# Fitting a minibinder to a D-Ala-D-Ala dipeptidase

How does a small protein grip a surface where charged and greasy groups sit side by side? This site, on a D-Ala-D-Ala dipeptidase from the Patescibacteria group, has a helix rich in lysine, glutamate and leucine beside a loop with exposed backbone. A binder must cover the hydrocarbon without stranding the polar groups. Every structure and binding effect here is computed, and none is measured.

Target sequence: MSRKILSYQDLIQIEAGDNQEPLVSLNKIYPNIDCQYEKQDMKSIAGEEIYVRSSVAEKLNKVNLALKKINQDYRLKIVYGYRHPDIQKKYFDKRKKELTLQNPNLSPEQSKGLTHNFVAAPEVAGHVVGGAIDLTITSSQGDLDMGTMIGDFTDSDKIKTFAKNISQAQKENRQLLHDLMLKENFAPFYGEWWHFSYGDKEWAAFYGHQKSLYSILDFKK

Starting binder, 63 residues: GSMGKVTEENMKATRDLYEEMKAKGKLEDNAKELWELVEEAVKEDDGNHVNFTLVLLRKILER

In silico complex, binder last:
């Protein structure tokens, strides 16, 4: 499989589908999965509940069961799912402004492309369609050591799934998550070890589909 | 919270450098704007965003 980090241009070419799959609360459907926001940005929209498309929830449950067969003390910890498109756009616009201030000679297209490495524009983002999740593996001893915390963009090379500047144990922990997720047909984003998706444009591009399964949702609990 | 001890230390180190450059008359306008964005991220209690924006700001201040 390619370890390519897909660009805005790779993703915008994918046609948006809409199979009308419902969003479900992971917290309610599969209480054996550890679901806990690390940010408060969704609180007014979803409260404490992490929402995903129903097929995503079912796949996550299968990954969690497979993980427990490998080690009874391990479980998935989901920290983010559906993100409202207004929040996604806000994050995209803020990051673009920051990168432009640091790199004032970028063209508008260069700024957008650079920003995509950190935050996807809503029209190509996976969280806004309910297809993406941010996750790690946790245990009775805490989260497995992945080399970075989720969302730590201070070293953009170190957060890449197959980063070279991490320990062998950290590489093995990332590999375990990656392989279990791909076995259930999630697509990775190789720029972020914690980010996986199904049915969005990232997934369609990774597996060679012309069309996604999901489109942008305007959902509020 | 998202504003942990490490983020507070990064904030202090960057503020000290920012004020030093300001006192020397060496602050560029883009550094001032980035500092405003750090302050906004602090108000939103988004420690990862604060840390990222501090990295960008320090790259300007240290060049």
């Amino acid at each position: 499989m390619s370890r390519k980090i897909l660009s805005y241009q790779d993703l915008i070419q994918i046609e948006a589908g809409d199979n009308q799959e419902p969003l479900v609360s992971l917290n309610k459907i599969y209480p054996n999965i550890d679901c806990q926001y690390e940010k408060q940005d969704m609180k007014s929209i979803a409260g404490e509940e992490i929402y995903v498309r129903s097929s995503v929830a079912e796949k996550l449950n299968k990954v969690n069961l497979a993980l427990k067969k490998i080690n009874q003390d391990y479980r998935l910890k989901i920290v983010y799912g559906y993100r409202h498109p207004d929040i996604q756009k806000k994050y995209f616009d803020k990051r673009k402004k920051e990168l432009t201030l640091q790199n004032p000679n970028l063209s508008p297209e260069q700024s957008k492309g650079l920003t995509h490495n950190f935050v996807a524009a809503p029209e190509v983002a996976g969280h806004v369609v309910g297809g993406a999740i941010d996750l790690t593996i946790t245990s009775s001893q805490g989260d497995l050591d992945m080399g970075t915390m989720i969302g730590d963009f201070t070293d953009s090379d170190k957060i890449k799934t197959f980063a070279k500047n991490i320990s062998q144990a950290q590489k093995e922990n990332r590999q375990l998550l990656h392989d279990l997720m791909l076995k259930e047909n999630f697509a990775p984003f190789y720029g972020e070890w914690w980010h996986f998706s199904y049915g969005d444009k990232e997934w369609a591009a990774f597996y060679g589909h012309q069309k996604s399964l999901y489109s942008i949702l305007d959902f509020k609990k | 919270g998202s504003m942990g001890k490490v983020t507070e230390e990064n904030m202090k180190a960057t503020r000290d450098l920012y004020e030093e450059m300001k006192a020397k008359g060496k602050l560029e306008d883009n550094a001032k704007e980035l500092w405003e964005l750090v302050e906004e991220a602090v108000k939103e209690d988004d420690g990862n965003h604060v840390n990222f924006t501090l990295v960008l700001l320090r790259k300007i201040l240290e060049r």

The binder's second and third helices lie against the target helix spanning K94 to Q102, and the third also reaches the target loop from M149 to T154. Mutations are always in the binder, and the partners they touch are in the target. Each step is compared with the current lead, initially the starting design.

## E40N and I60T

E40 grazes target K94, and I60 rests against Q102. Can neutral, polar side chains take over?

The pair is predicted to bind worse. N40 finds no steady partner, T60 only brushes Q102, and binder E44 loses its salt bridge to target K90. Lost charge or lost hydrocarbon could be responsible.

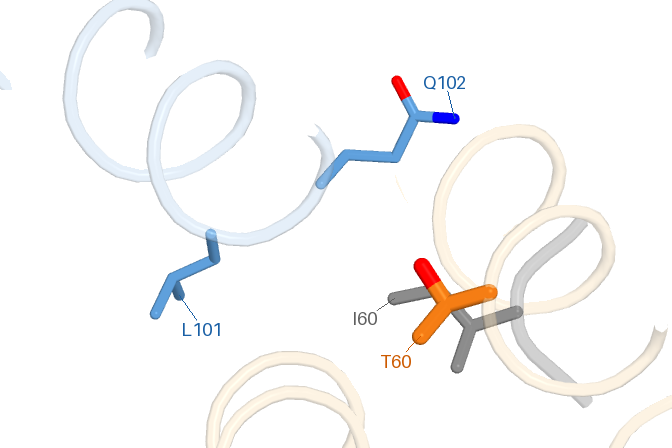
I60T near target L101 and Q102, with the old side chain gray, the new one orange and target residues blue. In every panel, a dashed line is a polar contact in that particular model; a bond that most other predictions lack is treated as absent in the text.

## F52W

F52 nestles among target R95, L99, F118 and F153. What does a larger ring do there?

It underperforms in silico. W52 keeps those partners and adds a hydrogen bond to E98, so the contacts do not explain the decline.

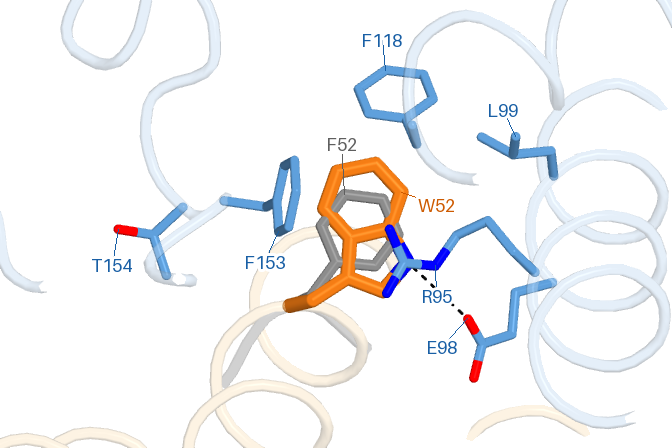
F52W among target R95, E98, L99, F118 and F153.

## D46Q

D46, in a binder loop, forms a salt bridge with target K39. Can an amide stand in?

The modelled interface deteriorates sharply, and the binder cannot be placed reliably. Glutamine is uncharged, suggesting that the ion pair matters, though aspartate may also shape the loop.

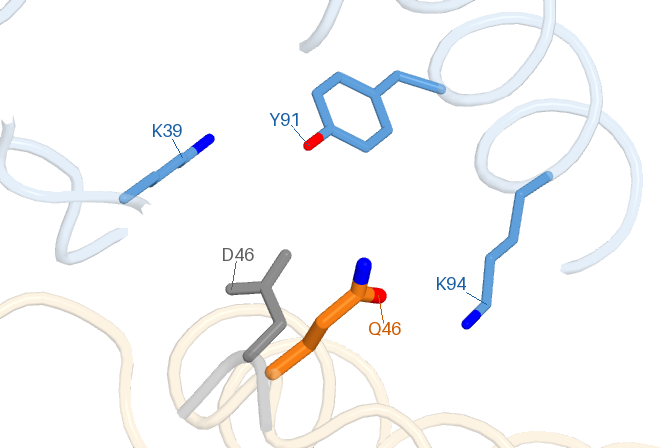
D46Q near target K39, Y91 and K94.

## L34H, L37F and L56M

All these leucines touch target E98. L34 also meets L101, L37 meets K97, and L56 meets L99 and Q102. How does reshaping them together fare?

It is predicted to diminish binding greatly. No dependable arrangement emerges, and no single mutation can be blamed.

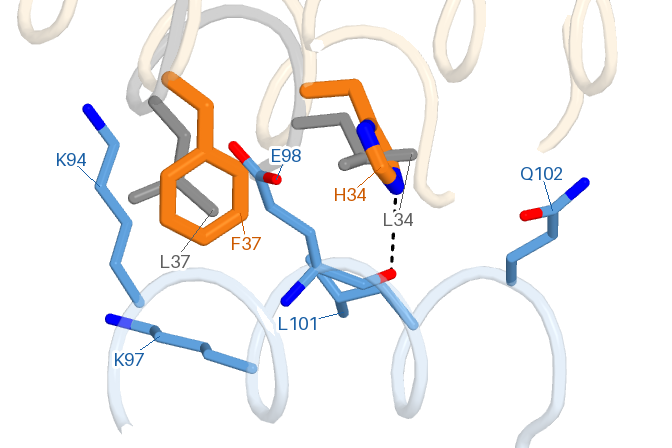
L37F and L34H beside target K97, E98 and L101.

## E33Y and T53K

E33 leans on target L101, while T53 touches and hydrogen-bonds to E98. Do tyrosine and lysine suit these partners?

The variant is predicted to bind far worse, with its position left uncertain. Lysine could in principle pair with E98, but opposite charges guarantee no fit, and the tyrosine may equally be at fault.

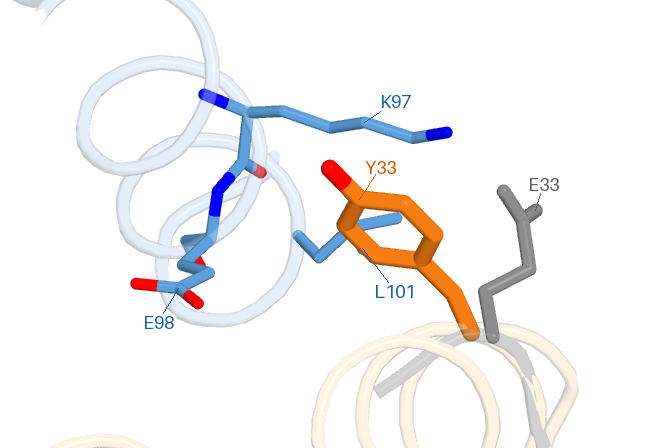
E33Y near target K97, E98 and L101, overlaid on the earlier design's pose.

## E33F, N48L and V55A

E33 touches target L101, and V55 touches T154. N48 sits against G151, hydrogen-bonding to the backbone there and at I150. What happens when all become phenylalanine, leucine and alanine in place of E33, N48 and V55?

The combination badly underperforms in silico. It yields no trustworthy complex from which to read a cause.

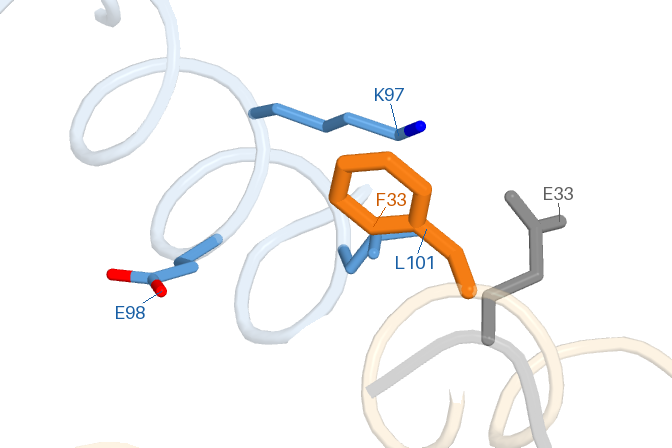
E33F near target K97, E98 and L101, overlaid on the earlier design's pose.

## N48L

Now only N48 changes, giving up its hydrogen bonds to the target loop. Is leucine worth that trade?

The modelled interface improves greatly, and this becomes the current lead. L48 lies across target M149, G151 and D152, although a few contacts elsewhere fade. Covering the loop with hydrocarbon probably pays better than hydrogen bonds that water can also supply. The previous step's decline therefore points to E33F, V55A or the combination.

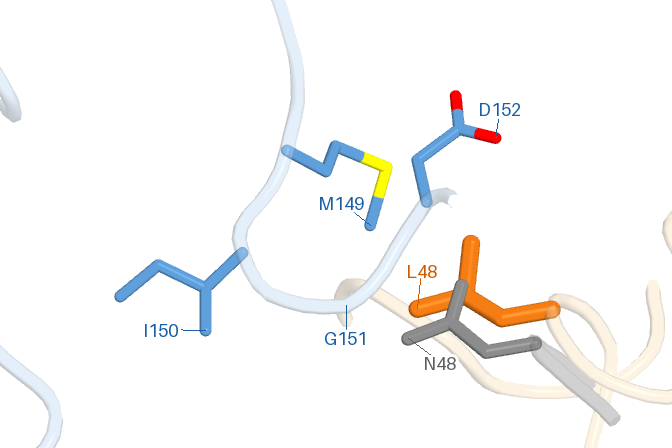
N48L against target M149, I150, G151 and D152.

## T53L and I60V

T53 hydrogen-bonds to target E98, and I60 contacts Q102. How do leucine and valine compare?

Together they are predicted to boost binding, and both are carried forward. L53 presses against E98, while V60 keeps Q102. Glutamate has a hydrocarbon stem that leucine may cover well, though neither mutation is tested alone.

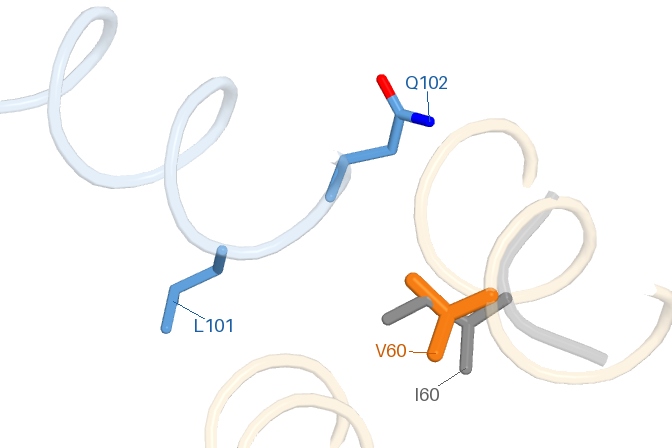
I60V beside target L101 and Q102.

## K59M

K59 lies against target Q102. Does its charge matter?

Predicted binding is essentially unchanged, and the current lead stays. M59 makes the same contact, suggesting that a long side chain suffices, charged or not.

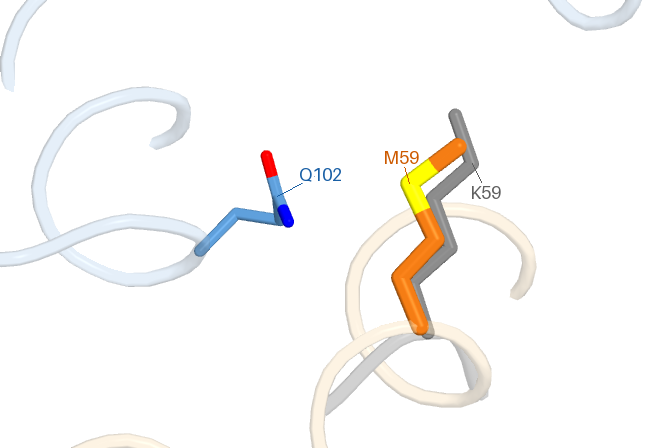
K59M beside target Q102.

## L48I and L53I

In the current lead, L48 covers target G151 and D152, and L53 covers E98. Is leucine's isomer interchangeable with it?

The variant is predicted to bind worse. I48 touches M149 and D152 but leaves G151, and I53 hardly reaches E98. Isoleucine branches nearer the backbone, which may spoil the fit at either position.

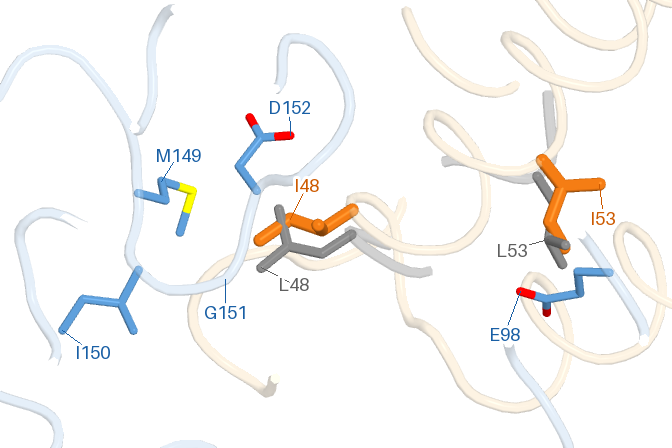
L48I and L53I with target E98, M149, G151 and D152.

## N30R, L37D and L48K

N30 touches target L101 and hydrogen-bonds to its backbone. L37 skims E98 and L101, and L48 covers the loop. How are charges received here?

The modelled interface deteriorates severely, leaving no credible placement. Aspartate near E98 might be repelled, and lysine might forfeit leucine's fit, but the effects cannot be separated.

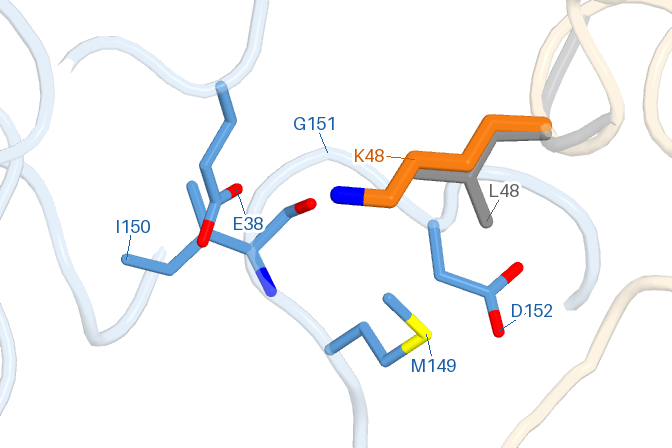
L48K near target M149, G151 and D152, overlaid on the earlier design's pose.

## W35F

W35 has no lasting contact with the target. Does a smaller ring make a difference?

The variant performs about equally in silico and is not kept. F35 also stays clear of the target, and a new salt bridge from binder E33 to target K97 brings no evident gain.

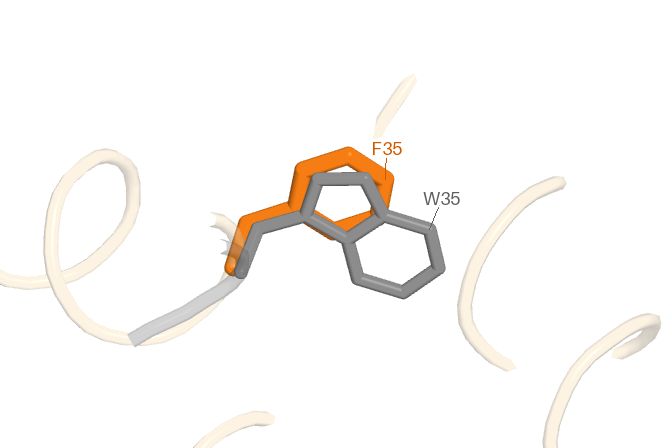
W35F, with no target residue close enough to draw.

## L37F, V60I and R63Q

L37 only skims target E98 and L101, V60 touches Q102, and R63 has no steady partner. What comes of enlarging the first two and neutralizing the third?

The set outperforms the current lead in silico and replaces it. F37 spreads over K94, K97, E98 and L101, I60 keeps Q102, and Q63 hydrogen-bonds to the Q102 backbone. Binder E33 and E40 gain salt bridges to target K97 and K94. The ring plausibly covers the stems of the charged residues, but the credit belongs to the set.

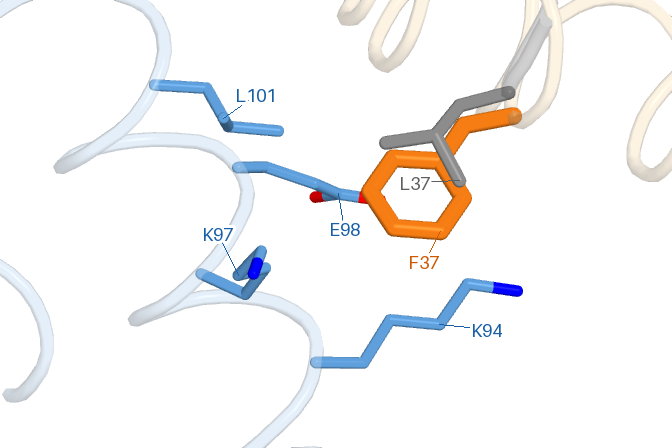
L37F against target K94, K97, E98 and L101.

## E33D, F52D and L56I

E33 pairs with target K97 and touches L101. F52 contacts R95, F118 and F153, while L56 meets E98 and Q102. Can aspartates and an isoleucine serve?

They are predicted to diminish binding drastically, and no reliable complex forms. Placing a charge against the target's phenylalanines is a likely cost, though it is not isolated.

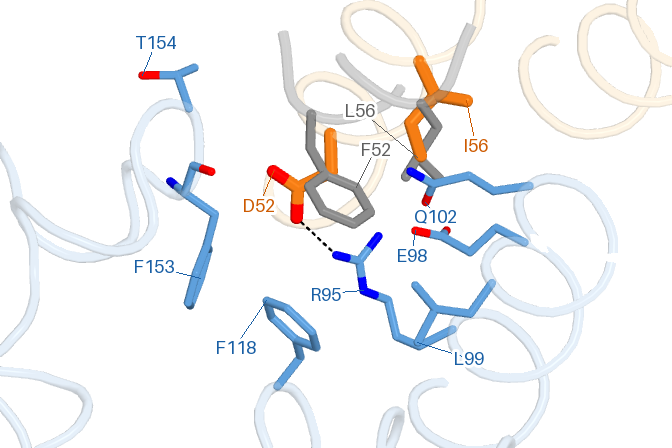
F52D and L56I among target R95, E98, Q102, F118 and F153.

## I60L

I60 rests on target Q102. Does branching matter here?

The modelled interface holds about level, so isoleucine stays. L60 keeps the contact, suggesting that this position tolerates either shape.

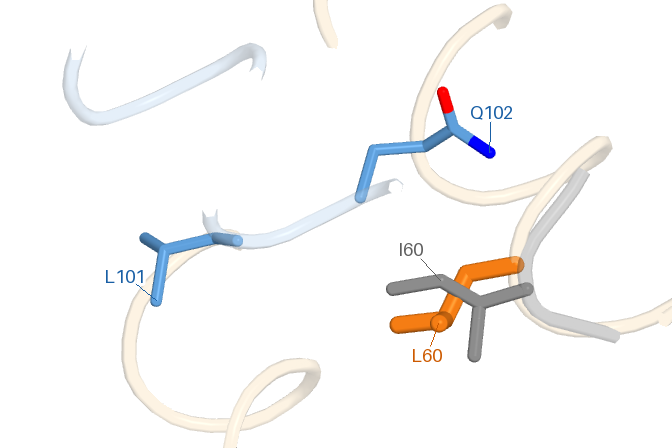
I60L beside target L101 and Q102.

## L56A

L56 spans target E98 and Q102. Is a methyl group enough?

This mutation is predicted to diminish binding. A56 touches only Q102, and binder I60 and Q63 lose their hold on that residue. Leucine's bulk probably helps seat this end of the helix.

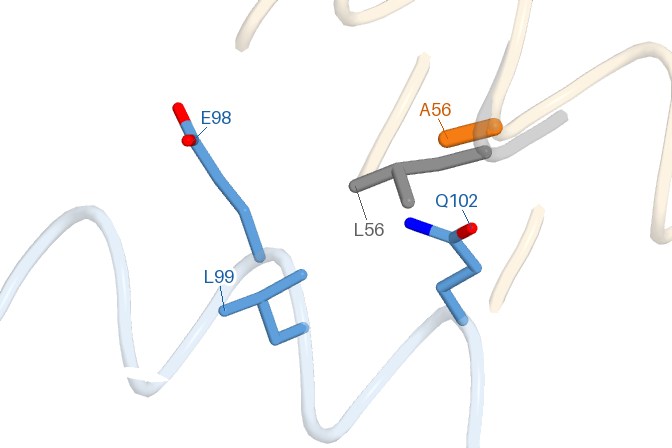
L56A near target E98, L99 and Q102.

## H49E and L56A

H49 touches target K94 and hydrogen-bonds to E98, while L56 spans E98 and Q102. What does glutamate do alongside the alanine?

The pair underperforms in silico. E49 forms a salt bridge with R95 but sits near the like-charged E98, and A56 again reaches only Q102. Repulsion may offset the new bridge, although L56A alone could account for the decline.

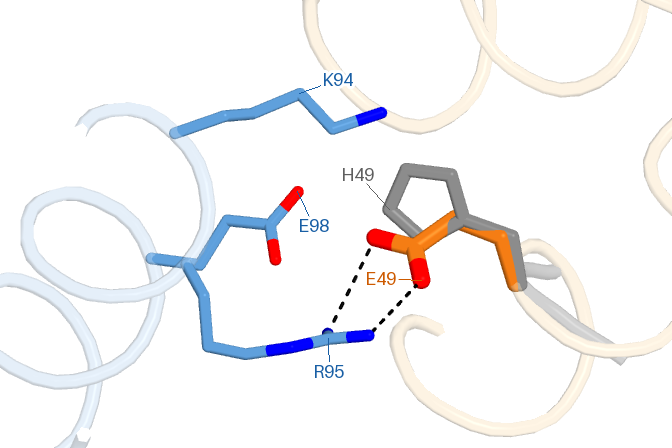
H49E among target K94, R95 and E98.

## E33D, F37Y and D46S

E33 pairs with target K97, F37 covers the target helix, and D46 pairs with K39. How do a shorter acid and added hydroxyls fare?

The variant is predicted to bind much worse. D33 loses K97 and scarcely meets L101, Y37 hydrogen-bonds to E98 but leaves K94, and S46 has no steady partner. Losing the K39 bridge fits the result for D46Q, though the other mutations may contribute.

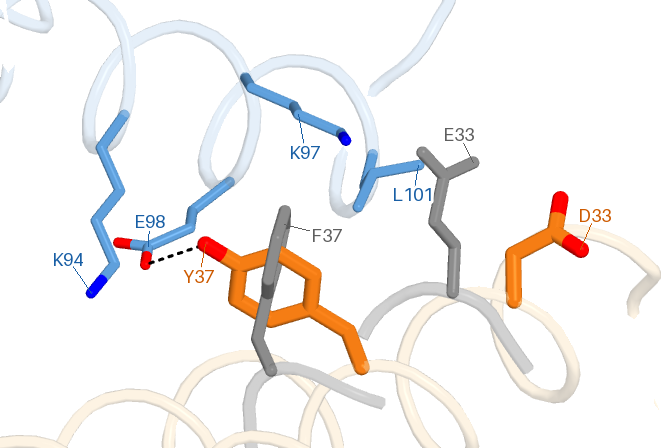
F37Y and E33D beside target K94, K97, E98 and L101.

## What this target wants

The best design carries L37F, N48L, T53L and R63Q, with position 60 back to isoleucine. It is predicted to bind far better than the start, through a confidently modelled interface.

Final sequence: GSMGKVTEENMKATRDLYEEMKAKGKLEDNAKELWEFVEEAVKEDDGLHVNFLLVLLRKILEQ

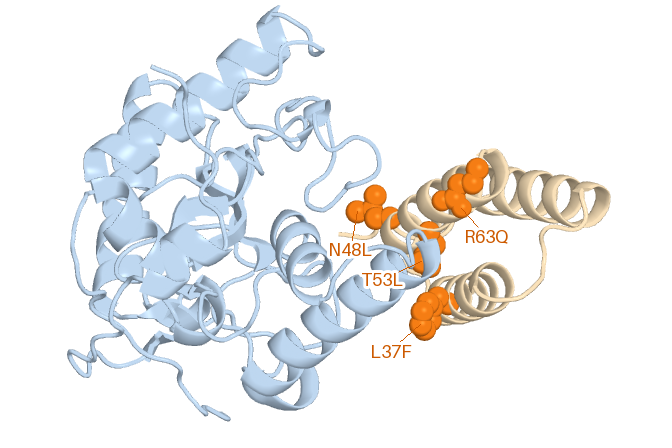
The final complex, with the target pale blue, the binder pale orange and side chains that differ from the start as orange spheres.

The predictions favor well-fitted hydrocarbon, even against polar residues. Single mutations support binder L48 on the target loop, F52 against F118 and F153, and L56 across E98 and Q102. F37 and L53 on the target helix are supported only as parts of combinations. Positions 59 and 60 accept some variety among largely nonpolar side chains.

Among polar contacts, the predictions most clearly favor keeping binder D46 opposite target K39. The best design also pairs E33 with K97 and E40 with K94, and hydrogen-bonds H49 to E98, with N30 and Q63 reaching the target backbone.

They disfavor neutralizing position 46, enlarging 52 to tryptophan and shrinking 56 to alanine. Less certainly, they disfavor isoleucine at 48 and 53 together, and charges at 37, 48, 52 or 53. An extra hydrogen bond or salt bridge does not by itself make for better predicted binding.